# A nanobody against a GNAT family protein

Our target is a GNAT family protein from Bacillales.

Target sequence: MILLKDISKKDIMVINGWRNDFELIHLLVAPFRYINLETDEAWFDQYMRNKSSQVRCGIWLKDQEKLIGVVNLINIDNVSRNAEFSIMIGDQDYHNKGIGTLATQLILNHAFVHLNLHRIHLTVLDYNFPAIRLYEKVGFQKEGVLREAIFKDGEYRNVIQFSILKKDFLKGI

Starting nanobody, numbered sequentially rather than by an antibody scheme: DVQLQESGGGLVQAGGSLRLSCAASGSLSSFDFVGWWRQAPGKEREFVARIDSEGNTALADSVKGRFTISIDSAENTLALQMNRLKPEDTAVYYCFAIGRAYYWGQGTQVTVSS

Modelled complex:
Amino acid sequence: MILLKDISKKDIMVINGWRNDFELIHLLVAPFRYINLETDEAWFDQYMRNKSSQVRCGIWLKDQEKLIGVVNLINIDNVSRNAEFSIMIGDQDYHNKGIGTLATQLILNHAFVHLNLHRIHLTVLDYNFPAIRLYEKVGFQKEGVLREAIFKDGEYRNVIQFSILKKDFLKGI
Amino acid sequence: DVQLQESGGGLVQAGGSLRLSCAASGSLSSFDFVGWWRQAPGKEREFVARIDSEGNTALADSVKGRFTISIDSAENTLALQMNRLKPEDTAVYYCFAIGRAYYWGQGTQVTVSS
């Protein structure tokens, strides 16, 4: 149904469109900004020079050959064997269809099996209930609440911290 | 795409045995993990057993000493030998395979009567 592919330059226009979509960004920790294509193209060039500390994959519908989201591991720590996870299902037609769960399971399998990571962590806005449910279903465990840690859409918002260890993931596959 | 098909389920009395099989249309040895999970009505799915590409196995505590997982590489099938079955083992059993993709079958019903 889906597969993950390393992002390529041809994908940047679609990803840029998602990063300028308020309804998508409202659910993410990143602030909403107007971002021209040239900014994201420059970011991609830097990504190509800094690939050892991150994994950035497009989420593809296999049968339609369509990019519908991105899933990432960033800030890979080569000593402590951890990384930060993020996901965005950019195509709203594919929200709440189990695609986020499947993409998360695939990138965690890659992280734990092929990158030998020990721990993956994330943060999520406390009002993003679908994402919280997804993370709990996959086996992430809540570690705490960062009180009023993010200024988001005119208000200070709480952020929930989750983590998953390799052993937790293996129980849920 | 890989297709997984379970077989060998059925009705058995407590204390009995069943052997589940999972046939795959692609090589099972190409996955990072292959295994079984189960789901009883109204409950969340539950890990049962897995085997990795190096042959290392893991089983849920509730089935250790009773269930054995194995791969027949020549026939490209995954097996779950279930002994000393209990009513609590009643569930739909699904085989799964995960690597670059995550596949699972349609499931086979196991019913253990007391």

Every structure and outcome here is a computed prediction, and none has been tested by experiment.

## CDR1 and CDR3

We begin with p.Phe33Ile, in CDR1, where the binder's phenylalanine rests against the target's Val113, Leu170 and Ile173. In sum, predicted binding moves in neither direction, so the starting design remains the parent, our best design so far. The isoleucine trades those partners for the target's Phe169, while small contacts come and go elsewhere. Perhaps the gains offset the losses.

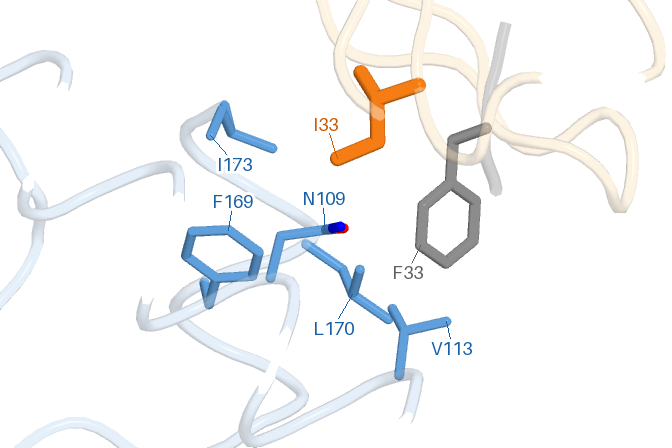
The p.Phe33Ile replacement near target Val113, Phe169, Leu170 and Ile173, with the old side chain gray, the new one orange and the target's residues blue. These views use one predicted model apiece and draw its polar contacts as dashes; some don't hold up in repeat predictions, and the text doesn't count them.

Next is p.Tyr102His, in CDR3. The binder's tyrosine lies against Leu102 and Gln105 on a target helix. This variant is predicted to bind far more weakly than the parent, and we drop it. It cannot be placed reliably on the target, so we have no new contacts to read. A smaller, more polar ring may be a poor cover for the target's leucine.

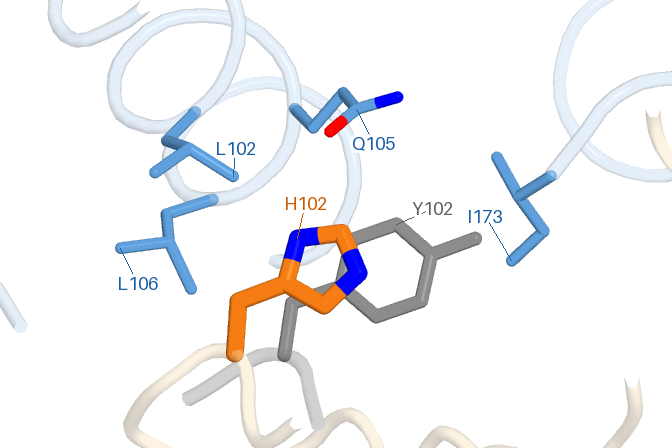
The p.Tyr102His replacement beside target Leu102, Gln105, Leu106 and Ile173.

Now take p.Asp32Leu + p.Tyr102Phe. Besides that same tyrosine, this changes a CDR1 aspartate that hydrogen-bonds to the target's Asn109 and His114 and touches Val113 and His114. Predicted affinity sinks far below the parent's, and we keep neither replacement. Again, no convincing binding position emerges. Leucine's side chain cannot make the aspartate's hydrogen bonds, which makes it a suspect, but this pair cannot tell us which change is responsible.

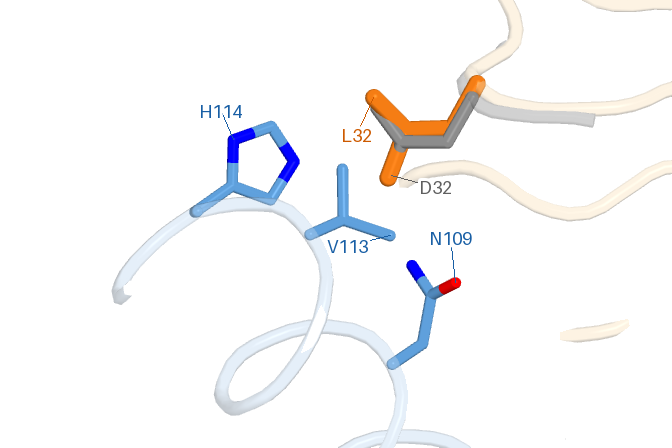
The p.Asp32Leu replacement near target Asn109, Val113 and His114, with the variant laid onto the earlier design's pose.

Our next variant is p.Arg100Val + p.Tyr102Phe, both in CDR3. The binder's Arg100 only grazes the target's Leu106, while its Tyr102 sits against target Leu102 and Gln105. Computed affinity rises, and this becomes the parent, with both replacements carried forward.

Val100 lightly brushes the target's Leu106 and His114, and Phe102 keeps the tyrosine's partners and adds Leu106. Shedding a charge and a hydroxyl plausibly suits this leucine-rich surface, though we cannot divide the credit. Since Phe102 is acceptable here, suspicion for the previous result falls more heavily on the binder's Leu32.

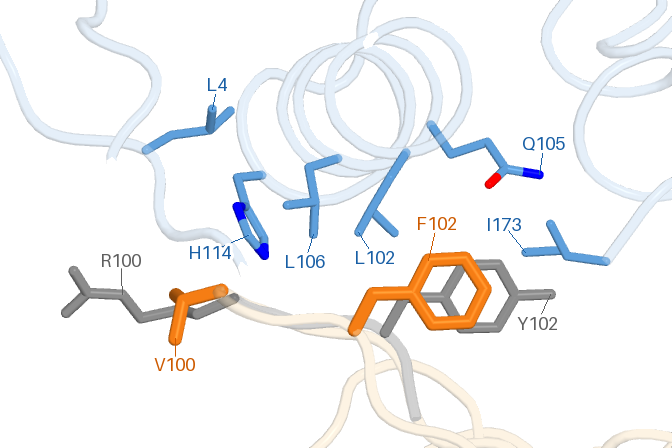
The p.Arg100Val + p.Tyr102Phe replacements near target Leu4, Leu102, Gln105, Leu106, His114 and Ile173.

## Along the CDR3 loop

Consider p.Ile98Tyr. In the parent, this isoleucine presses against the target's Asn109. Carrying the tyrosine, the binder is expected to bind much worse, so Ile98 stays. The modelled complex is too uncertain to interpret, but a long, rigid aromatic side chain may not fit where the isoleucine does.

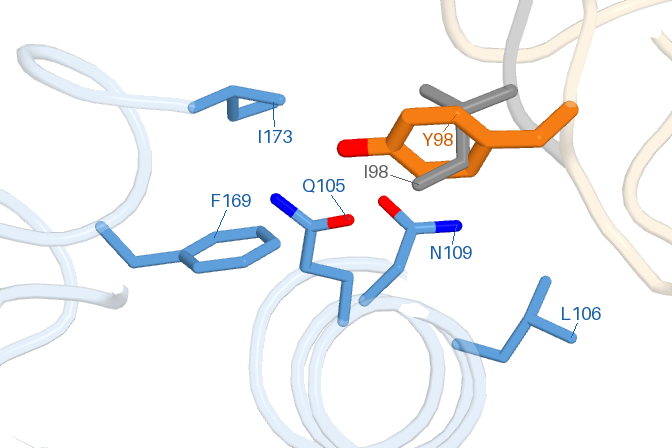
The p.Ile98Tyr replacement among target Gln105, Leu106, Asn109, Phe169 and Ile173.

With p.Ala101Val, we enlarge a binder residue that makes only glancing contact with the target's Leu106. The prediction is essentially no change from the parent, and we keep the alanine. The valine does reach Met1, at the target's N-terminus. A chain end is often mobile, which may be why touching it adds so little.

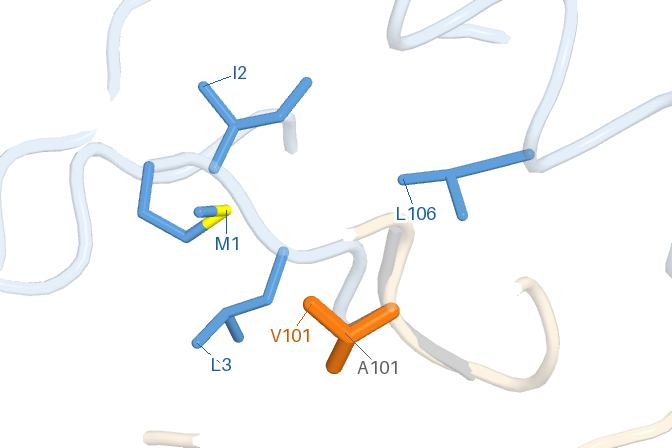
The p.Ala101Val replacement beside target Met1, Ile2, Leu3 and Leu106.

One position back, p.Val100Asn replaces the valine that skims the target's Leu106 and His114. Predicted binding goes sharply downward, and the valine stays.

The asparagine is just as loosely engaged, near target Leu4 and Leu106, but look at what happens around it. The binder's Gly99 loses its backbone hydrogen bond to the target's Asn109, and its Phe33 and Phe96 both leave target Ile173. A new salt bridge from binder Glu44 to target Lys137 does not compensate. Valine, with its restricted backbone, may help shape the loop even though it hardly meets the target.

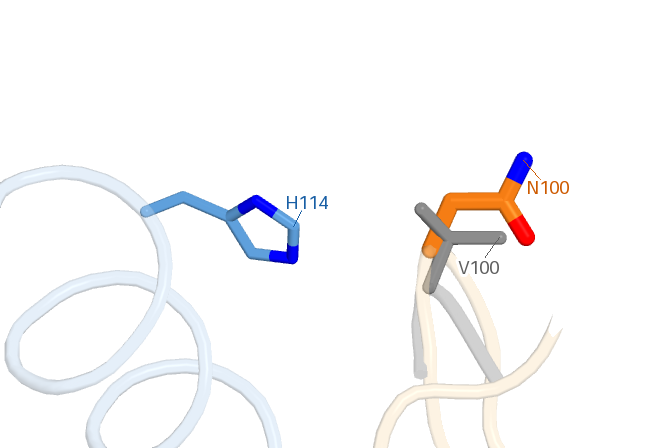
The p.Val100Asn replacement near target His114.

Then comes p.Phe102Leu, at the ring that covers the target's Leu102, Gln105 and Leu106. In the model, this binder underperforms the parent, so we retain the phenylalanine. The new leucine holds on to Gln105 and Leu106 but misses the target's Leu102. Elsewhere, binder Trp37 gains target Gly172 and Ile173, while binder Asp1 loses its salt bridge to target Lys62 and Phe33 leaves Ile173. Hydrophobicity alone seems insufficient, and the ring's breadth probably counts.

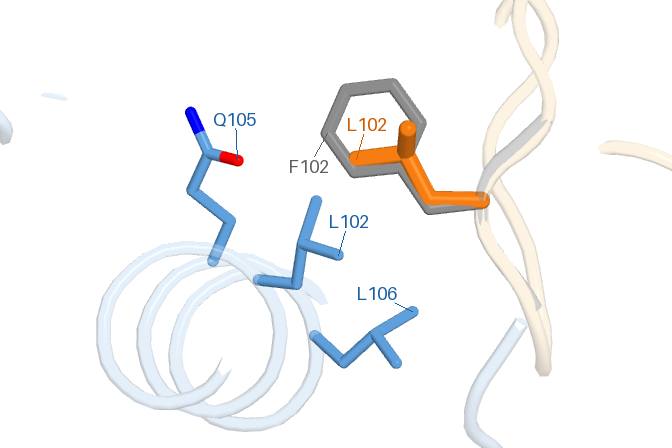
The p.Phe102Leu replacement against target Leu102, Gln105 and Leu106.

We return to the isoleucine against the target's Asn109, this time with p.Ile98Val. The variant's predicted affinity drops well below the parent's, and we set it aside. Valine still touches Asn109, but the binder's Phe96 loses target Ile173, and the Glu44 salt bridge to target Lys137 reappears. Those shifts hardly explain so large a loss from removing one carbon. Together with the tyrosine result, they suggest a space closely matched to isoleucine.

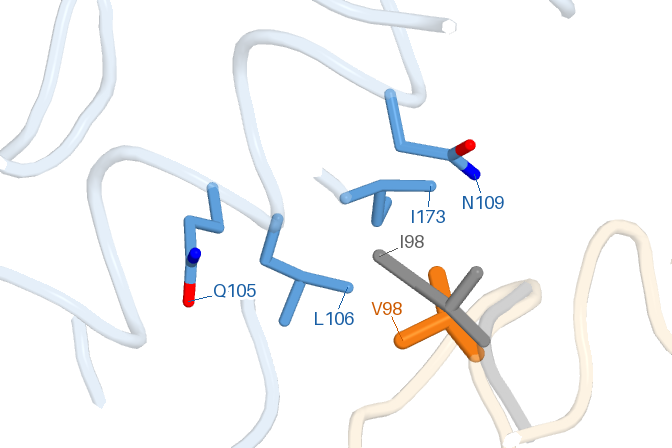
The p.Ile98Val replacement among target Gln105, Leu106, Asn109 and Ile173.

What about p.Phe102Pro? Once more we are changing the ring that lies across the target's Leu102, Gln105 and Leu106. Modelled affinity falls steeply, and the parent stands. The variant finds no dependable position on the target. Proline removes the aromatic surface, constrains the loop and has no backbone NH to donate, and any of these could contribute.

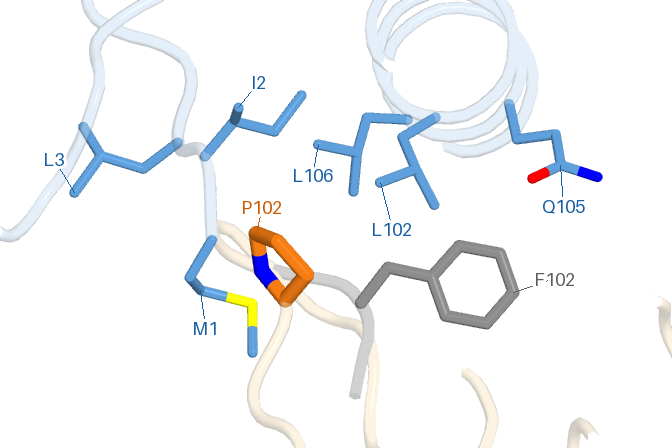
The p.Phe102Pro replacement near target Met1, Ile2, Leu3, Leu102, Gln105 and Leu106.

## Facing the target's C-terminal end

Back in CDR1, p.Phe33Leu changes the side chain that spans the target's Val113, Leu170 and Ile173. With leucine here, the binder is predicted to bind far worse than the parent, so Phe33 stays.

Of those partners, only Ile173 remains. CDR3 loosens as well: Phe96 leaves target Ile173, Gly99 loses its hydrogen bond to Asn109, and Phe102 leaves Gln105. New contacts from the binder's Trp37, Glu44 and Ala101 do not make up for it. Recall that isoleucine was tolerated, though in a different parent, so the issue may be side-chain shape or context rather than a strict need for a ring.

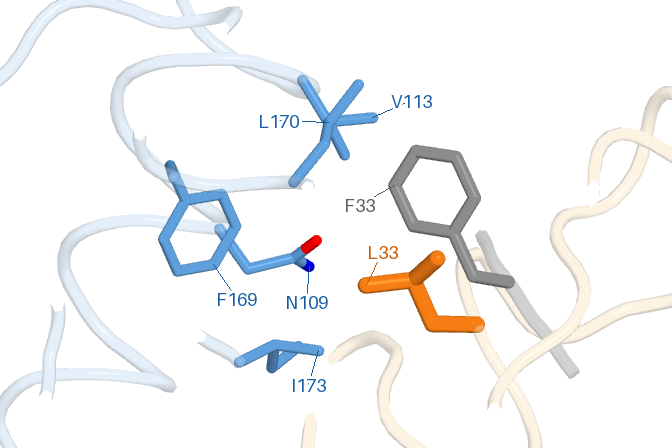
The p.Phe33Leu replacement near target Asn109, Val113, Phe169, Leu170 and Ile173.

At the base of CDR3 we have p.Phe96Leu. This phenylalanine leans on Ile173, the last residue of the target chain. The computed result is a large step back from the parent, and we discard it. We get no trustworthy picture of the complex. The ring may be needed to reach Ile173, to support the binder's own loop, or both.

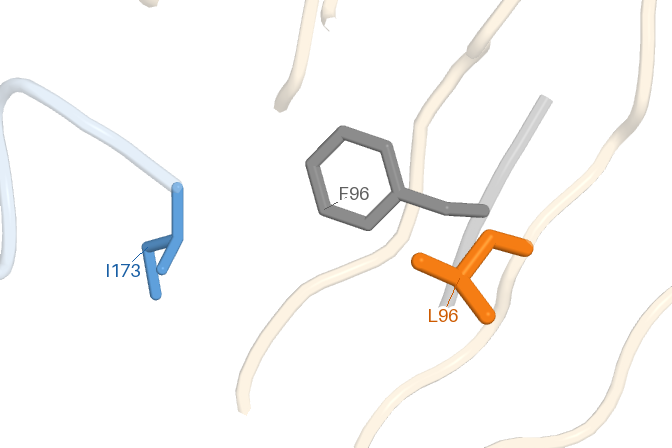
The p.Phe96Leu replacement beside target Ile173.

At the same position, p.Phe96Thr puts a small polar residue in place of the ring on the target's Ile173. Predicted binding heads downward, so we keep Phe96. The threonine makes no consistent contact with the target, although the binder's framework Phe47 now meets target Gly172. Losing the ring is again the likely cost. The contacts don't establish why threonine fares less badly than leucine.

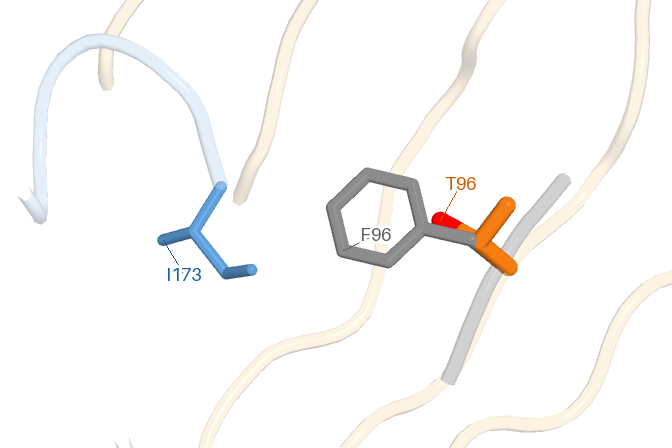
The p.Phe96Thr replacement beside target Ile173.

Now we pair p.Phe96Leu + p.Gly99Gln. The binder's Phe96 touches the target's Ile173, and its Gly99 hydrogen-bonds through the backbone to target Asn109. This binder is expected to fall far short of the parent, and neither replacement goes forward. Its placement on the target is unresolved. Leu96 was already very damaging alone, so we can say only that glutamine does not rescue it.

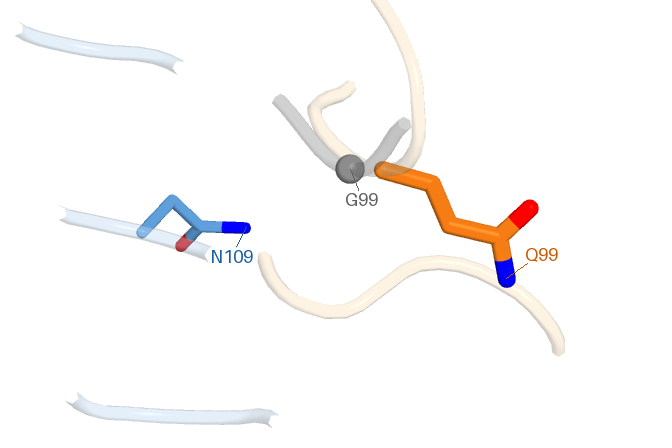
The p.Gly99Gln replacement near target Asn109.

## The CDR2 side

In CDR2, we try p.Arg50Lys. The parent's arginine hydrogen-bonds to the backbone of the target's Leu170 and lies against Leu170 and Ile173. Predicted affinity climbs above the parent's, and this variant takes over as parent.

Lysine preserves both the hydrogen bond and the packing. The differences lie elsewhere: binder Trp37 meets target Leu102, binder Glu44 forms salt bridges with target Arg133 and Lys137, and binder Phe102 gives up Gln105. The slimmer side chain may let the framework settle more favorably. Be careful about crediting the Lys137 bridge, since we have also seen it in variants predicted to bind much worse.

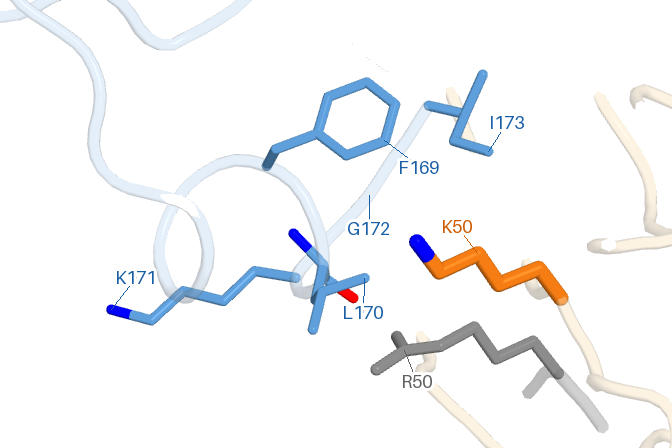
The p.Arg50Lys replacement beside target Phe169, Leu170, Lys171, Gly172 and Ile173.

Also in CDR2, p.Ala58Thr changes an alanine that only just reaches the target's Leu170 and Lys171. Here computed affinity rises relative to the parent, and we carry the threonine forward. It settles against the target's Lys171, while binder Lys50 stops packing against Leu170 but keeps its hydrogen bond. A slightly larger side chain probably fills a gap at this edge, and its hydroxyl should be comfortable near solvent.

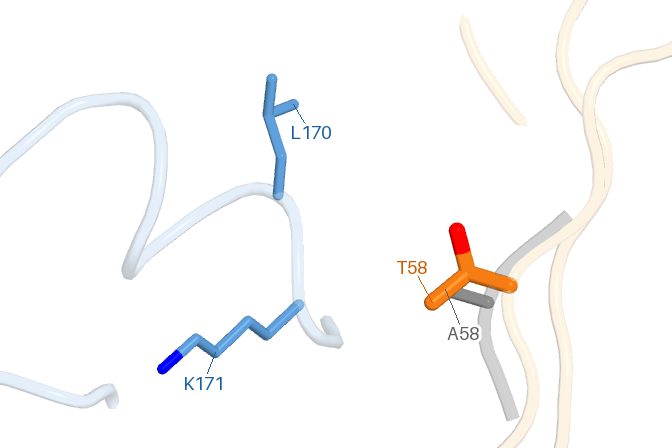
The p.Ala58Thr replacement beside target Leu170 and Lys171.

## The interface as a whole

That variant is our best overall. It carries p.Arg50Lys + p.Ala58Thr + p.Arg100Val + p.Tyr102Phe, has a confidently modelled interface, and is predicted to bind far better than the starting nanobody.

Final sequence: DVQLQESGGGLVQAGGSLRLSCAASGSLSSFDFVGWWRQAPGKEREFVAKIDSEGNTTLADSVKGRFTISIDSAENTLALQMNRLKPEDTAVYYCFAIGVAFYWGQGTQVTVSS

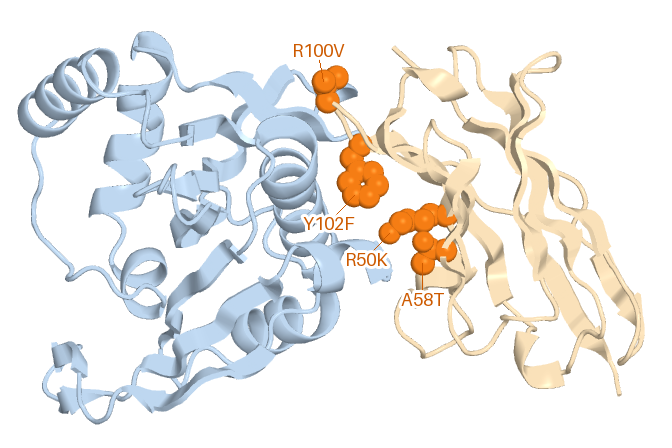
The whole final complex, with the target pale blue, the binder pale orange and the side chains that differ from the start as orange spheres.

So what does this target want? Along its helical face, the predictions favor nonpolar side chains of the right shape: the binder's Phe102 over target Leu102 and Leu106, its Ile98 against Leu106 and Asn109, and Val100 in the loop between them. They also favor keeping the hydrogen bonds from binder Asp32 to target Asn109 and His114, and from the Gly99 backbone to Asn109, although neither binder residue was changed alone.

At the target's C-terminal end, the predictions favor surrounding Ile173 with hydrophobic groups, including the binder's Phe33 and Phe96. Lysine at binder position 50 supplies a hydrogen bond to the backbone of target Leu170, and threonine at 58 supplies modest bulk against Lys171. Position 101 accepts alanine or valine.

As for what to avoid, the predictions disfavor histidine, leucine or proline at binder position 102, tyrosine or valine at 98, leucine or threonine at 96, asparagine at 100, and leucine at 33 and probably at 32. Above all, they caution against treating one hydrophobic residue as interchangeable with another.